# Side-chain variation in a minibinder against a Nocardia helix-turn-helix protein

The target is a helix-turn-helix domain-containing protein from Nocardia, possibly one domain of it: MAEKIFDIVWDAIDDIRGDVENMRLRSQLMFELTDRIAAEGWSPDAAAEHLDVTAARISDLLGGRTQLFSLDALVNMIAAAGLRVQVLIT

The starting design is a 66-residue minibinder: SVEEILEALAEIIRRKRERPPPYRLTKEEREEVYSLITQLLIKGGPEGRELADKLYEDFIEWLESN

The site is largely helical. Binder helix 2 lies against target Met23, Ser27, Met30, Phe31 and the stretch from Gly64 to Gln67. Helix 3 reaches target Phe6, Trp10, Val20 and Arg24, while helix 1 meets target Ile8. All structures and binding outcomes here are computed, and none has been measured. Each step edits the working design, the best binder so far, and is judged against it.

## 1. Y56R

The thing to know about Y56R is that it weakens the predicted interaction. Binder Tyr56 rests against target Met23, Arg24 and Ser27, hydrogen-bonding to Ser27 and the Met23 backbone. The variant cannot be placed reliably, so its contacts are unknown, though a positive charge may sit poorly beside target Arg24. The edit is dropped.

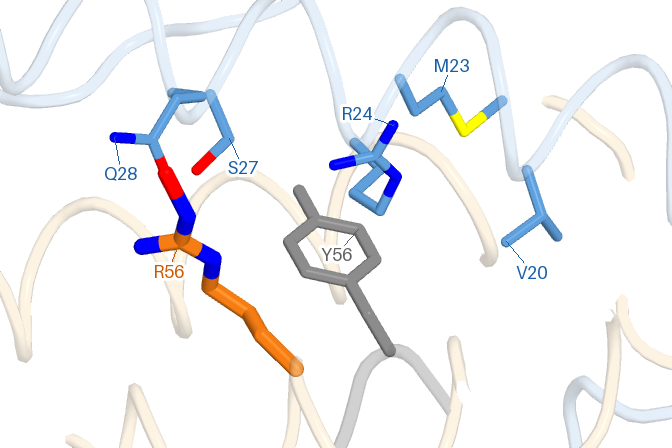
Y56R is shown with the old side chain gray, the new one orange, and target Val20, Met23, Arg24, Ser27 and Gln28 blue. Throughout, dashed lines are the polar contacts of just the one model drawn; the text counts only contacts that most of the models share.

## 2. I42L

For I42L, the computed effect on binding is neutral. The side chain trades target Thr34 for Phe31, the binder shifts, and its Tyr34 loses a backbone hydrogen bond to target Thr66. Gains and losses apparently balance, and isoleucine stays.

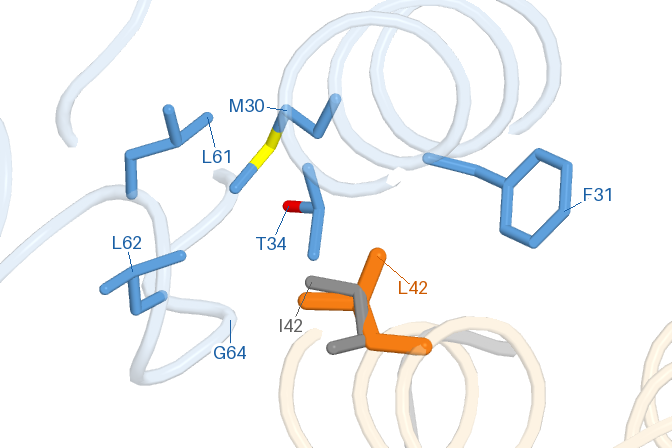
I42L is shown beside target Met30, Phe31 and Thr34.

## 3. I60Q

I60Q likely leaves complex formation unaffected. Glutamine gives up isoleucine's contact with target Val20, and binder Tyr56 loses its bond to the target backbone. New packing, including binder Leu25 against target Ala12, may compensate. The working design is unchanged.

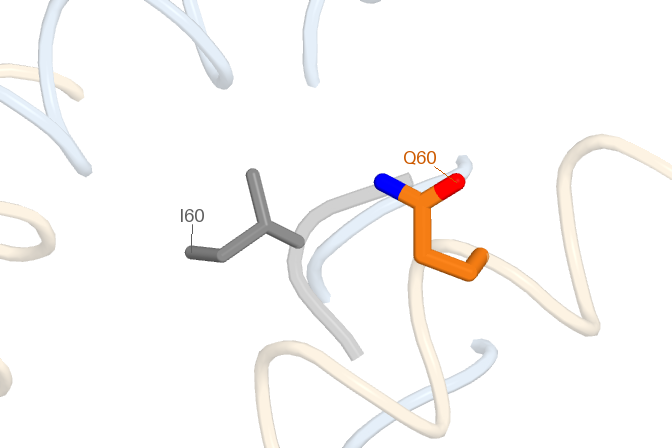
I60Q is shown with the old binder superposed on the new pose.

## 4. L9T

The main point about L9T is that it weakens the modelled interaction. Binder Leu9, in helix 1, only grazes target Ile5, and the variant has no dependable bound arrangement. So marginal a contact does not explain the result. Leucine is retained.

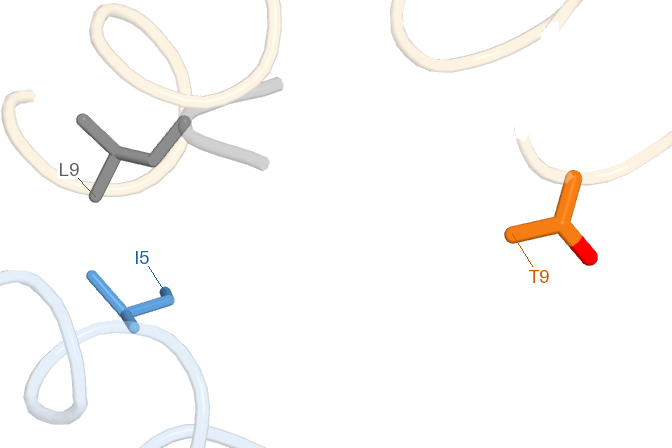
L9T is shown near target Ile5, with the variant superposed on the earlier pose.

## 5. I13A and K16V

Together, I13A and K16V have a favorable predicted effect on binding. In binder helix 1, alanine loses isoleucine's contact with target Ile8, and neither lysine nor valine engages the target consistently. The contacts offer no explanation, and neither edit can be credited alone. Both enter the working design.

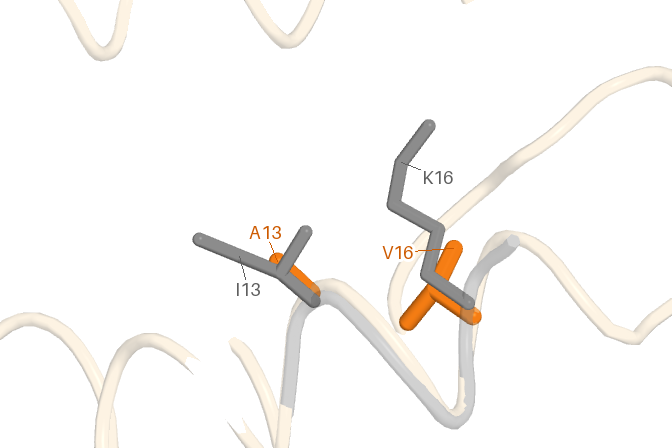
I13A and K16V are shown with the old binder superposed on the new pose.

## 6. R49W

R49W is expected to leave complex formation unaffected. Both side chains lie against target Phe31 from helix 3, suggesting that arginine's aliphatic stem serves as well as an indole ring. Arginine stays.

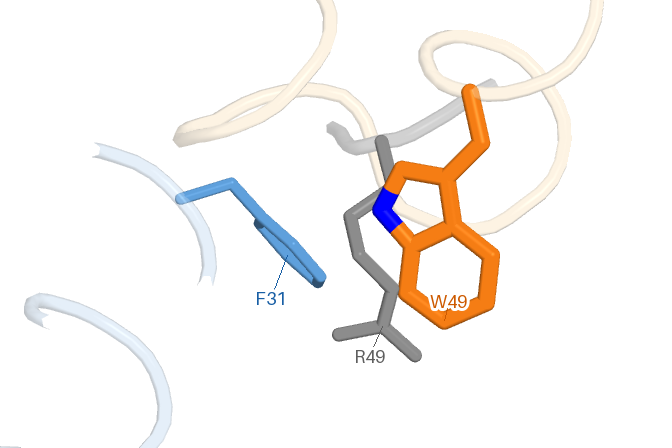
R49W is shown beside target Phe31.

## 7. I60F

What matters about I60F is that it greatly strengthens the predicted interaction. In the working design, binder Ile60 touches target Arg17 and Val20; phenylalanine keeps both and adds Glu21. Binder Tyr56 also gains target Trp10, although binder Glu57 loses its salt bridge to target Arg24. The broad ring plausibly covers more of the target helix, and the edit is carried forward.

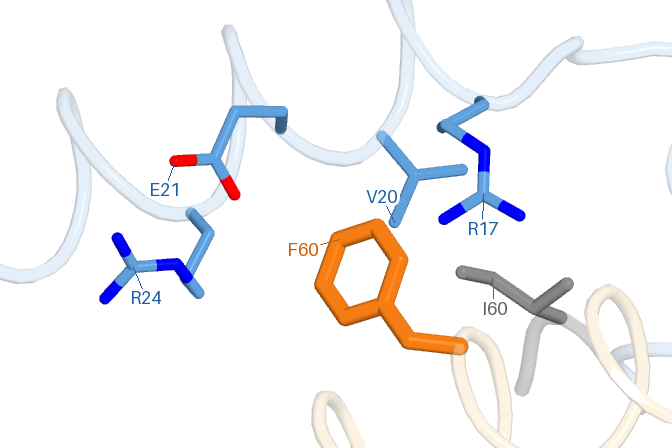
I60F is shown with target Arg17, Val20, Glu21 and Arg24, the old binder superposed on the new pose.

## 8. Y56F

The computed effect of Y56F is strongly unfavorable for binding. Phenylalanine retains target Met23 and Arg24 but loses Trp10, Val20 and Ser27, including the hydrogen bond to that serine. Since only a hydroxyl is removed, that group probably anchors the ring. Tyrosine is kept.

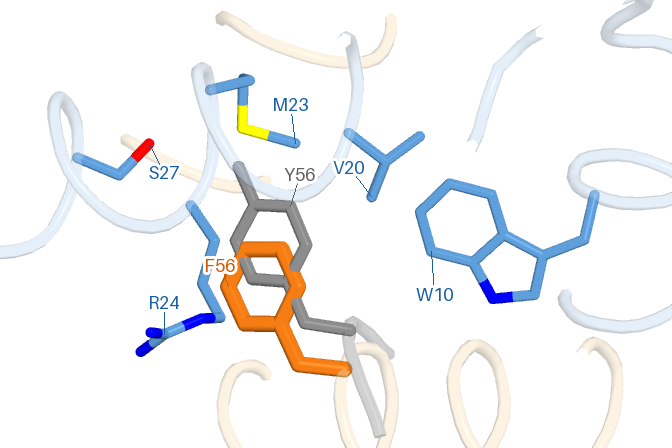
Y56F is shown among target Trp10, Val20, Met23, Arg24 and Ser27.

## 9. F59S

F59S is predicted to disfavor complex formation. Binder Phe59, in helix 3, contacts target Trp10, Arg17 and Val20, whereas serine reaches only Trp10 and Val20. A small polar group presumably buries this hydrophobic patch less well, and the edit is set aside.

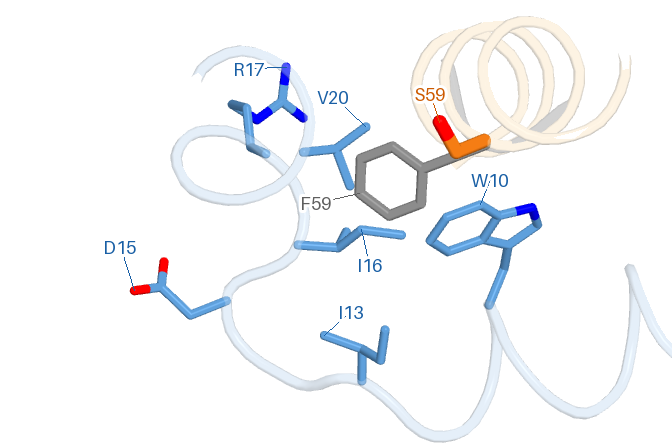
F59S is shown with target Trp10, Arg17, Val20 and their neighbors.

## 10. V16M and I42L

The key point about V16M with I42L is that the pair greatly weakens the modelled interaction. Methionine presses on target Ala12, which valine only brushes, while leucine leaves target Thr34 for Met30, Phe31 and Leu62. Binder Leu25 loses its backbone hydrogen bond to target Ala12. Step 2 casts suspicion on methionine, but its different background leaves the cause unresolved. Neither edit is kept.

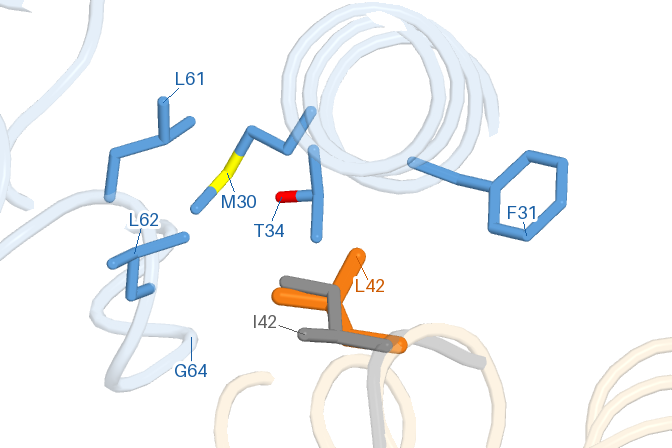
I42L is shown with target Met30, Phe31, Thr34 and Leu62.

## 11. L25P

For L25P, the predicted effect on binding is highly unfavorable. Binder Leu25, in a loop, nestles against target Ala12 and Ile13 and pairs with the Ala12 backbone. Proline holds no lasting contact, the binder shifts, and helix 1 loses contacts with target Ile5 and Ile8. Proline's rigidity and missing amide hydrogen may prevent the pairing. Leucine stays.

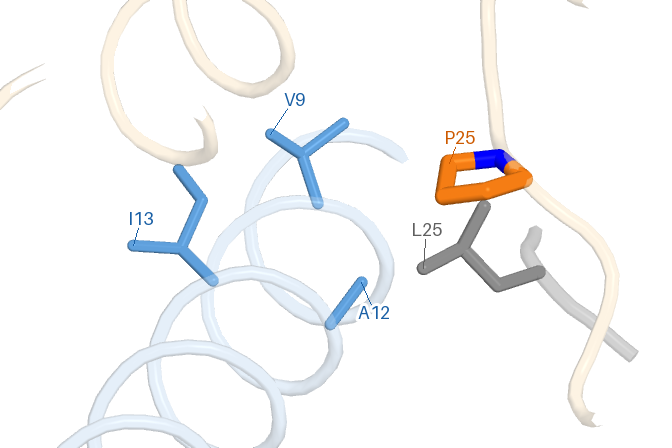
L25P is shown beside target Val9, Ala12 and Ile13.

## 12. Y56H

Y56H is expected to disfavor complex formation strongly. Of tyrosine's target partners, histidine keeps only Arg24, and the Ser27 hydrogen bond disappears. The smaller, more polar ring probably cannot span the same surface, and the edit is discarded.

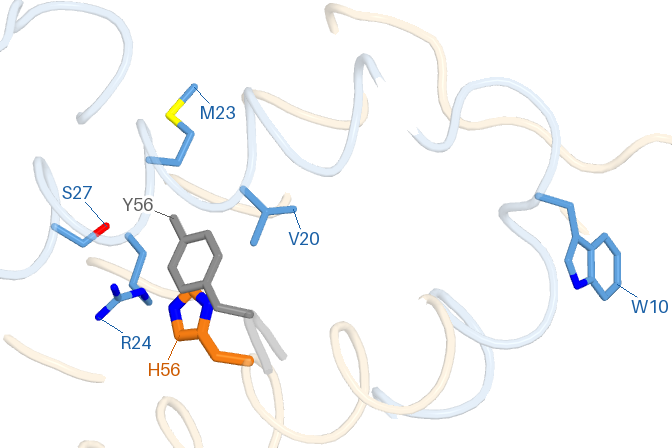
Y56H is shown among target Trp10, Val20, Met23, Arg24 and Ser27.

## 13. L41R

The thing to note about L41R is that it sharply weakens the predicted interaction. Binder Leu41, in helix 2, sits against target Ser27 and Phe31. Arginine keeps Phe31 and hydrogen-bonds to Ser27, while binder Tyr56 loses its own bond to that serine. Competition for the serine, or the cost of burying a charge, may be responsible. Leucine is retained.

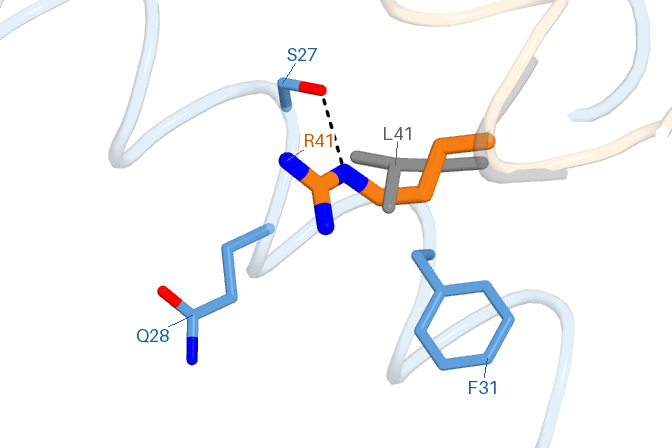
L41R is shown beside target Ser27, Gln28 and Phe31.

## 14. F59L

The modelled effect of F59L is favorable for binding. Leucine keeps target Trp10 and Val20 and exchanges Arg17 for Ile13. Target Trp10 gains packing from binder Leu55 while losing binder Tyr34 and Ile37. Taken with the serine variant, this suggests that the patch prefers a hydrophobic side chain, with leucine the better shape. The edit joins the working design.

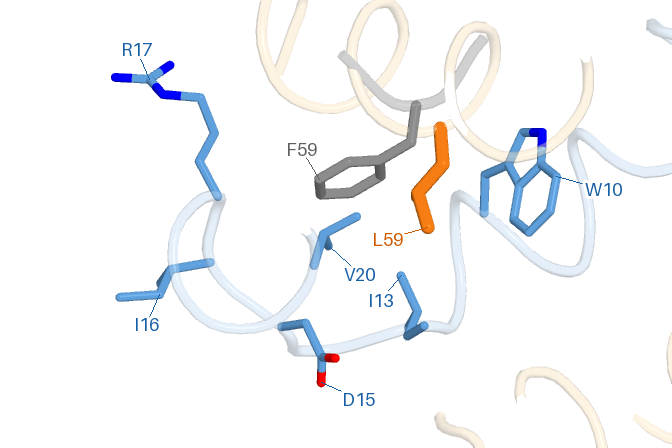
F59L is shown with target Trp10, Ile13, Arg17 and Val20.

## 15. I42S

I42S is predicted to disfavor complex formation. Binder Ile42 now contacts target Met30 and Thr34, and serine keeps only Thr34. Given that leucine alone is tolerated in step 2, nonpolar bulk seems to matter here. The edit is dropped.

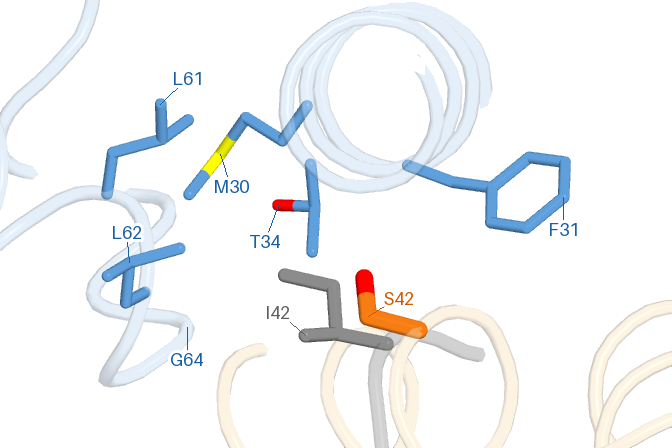
I42S is shown beside target Met30, Phe31 and Thr34.

## 16. Q39N and Y56A

What matters about Q39N with Y56A is that the pair greatly weakens the computed interaction. In helix 2, asparagine hydrogen-bonds to the backbone of target Gly63, which glutamine only skims. Alanine retains target Arg24 alone, forfeiting tyrosine's bonds to Met23 and Ser27. Earlier steps implicate the missing tyrosine, though neither edit is isolated here. Both are discarded.

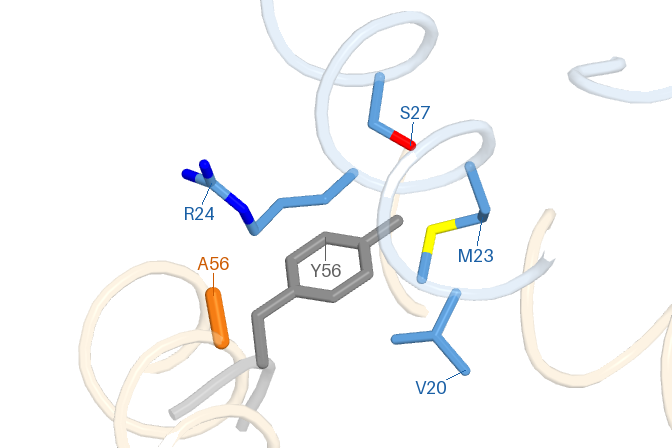
Y56A is shown with target Val20, Met23, Arg24 and Ser27.

## 17. K54M

For K54M, the predicted effect on binding is neutral. Neither lysine nor methionine makes a persistent target contact from this helix 3 position, which fits the lack of change. Lysine stays.

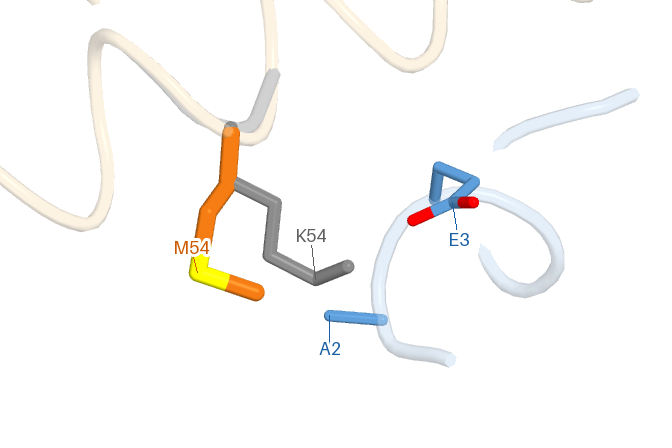
K54M is shown near target Ala2 and Glu3.

## 18. E64T

E64T is expected to disfavor complex formation strongly. Both side chains merely brush target Arg17 from the end of helix 3, so local contacts do not explain the drop. Elsewhere, binder Tyr34, Ile42 and Trp62 lose target Ile13, Met30 and Asp7, respectively, perhaps because threonine suits a helix less well. Glutamate is retained.

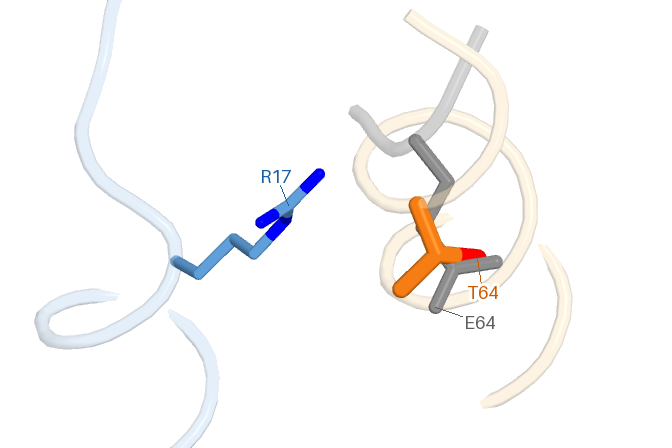
E64T is shown near target Arg17.

## The resulting design and the target's preferences

The best design carries I13A, K16V, F59L and I60F, and is predicted to bind far better than the start: SVEEILEALAEIARRVRERPPPYRLTKEEREEVYSLITQLLIKGGPEGRELADKLYEDLFEWLESN

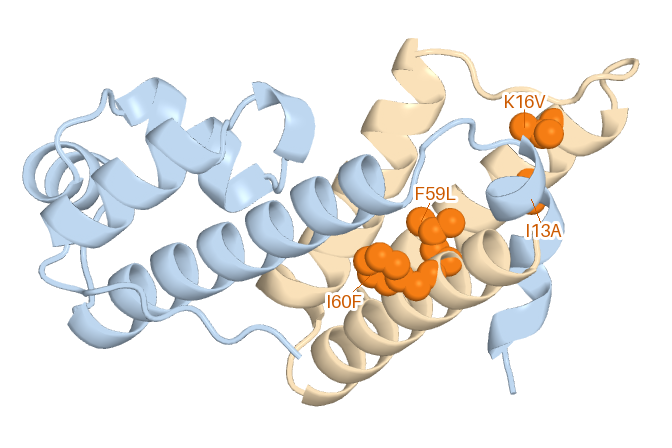
The final complex is shown with the target pale blue, the binder pale orange, and side chains that differ from the start as orange spheres.

The predictions favor tyrosine at binder position 56, where it lies along target Val20, Met23 and Arg24 and hydrogen-bonds to Ser27. Every replacement tried fares worse, even phenylalanine. Around it they favor hydrophobic binder residues: Leu59 against target Trp10, Ile13 and Val20; the broad Phe60 against target Val20 and Glu21; Leu41 beside target Ser27; and Ile42 against target Met30 and Thr34.

They also favor keeping binder Leu25 paired with the backbone of target Ala12 and, for reasons the contacts leave unclear, binder Glu64 and the combination of Ala13 with Val16. Hydrogen bonds from binder Tyr34, Ser35 and Thr38, and salt bridges from binder Arg24 and Arg30 to target Asp14 and Asp15, extend the modelled interface, although no step edits those positions.

The predictions argue against serine at binder positions 42 and 59, arginine at 41, proline at 25, threonine at 64, and Met16 combined with Leu42. They show no benefit from the more hydrophobic side chains tried at 49 and 54.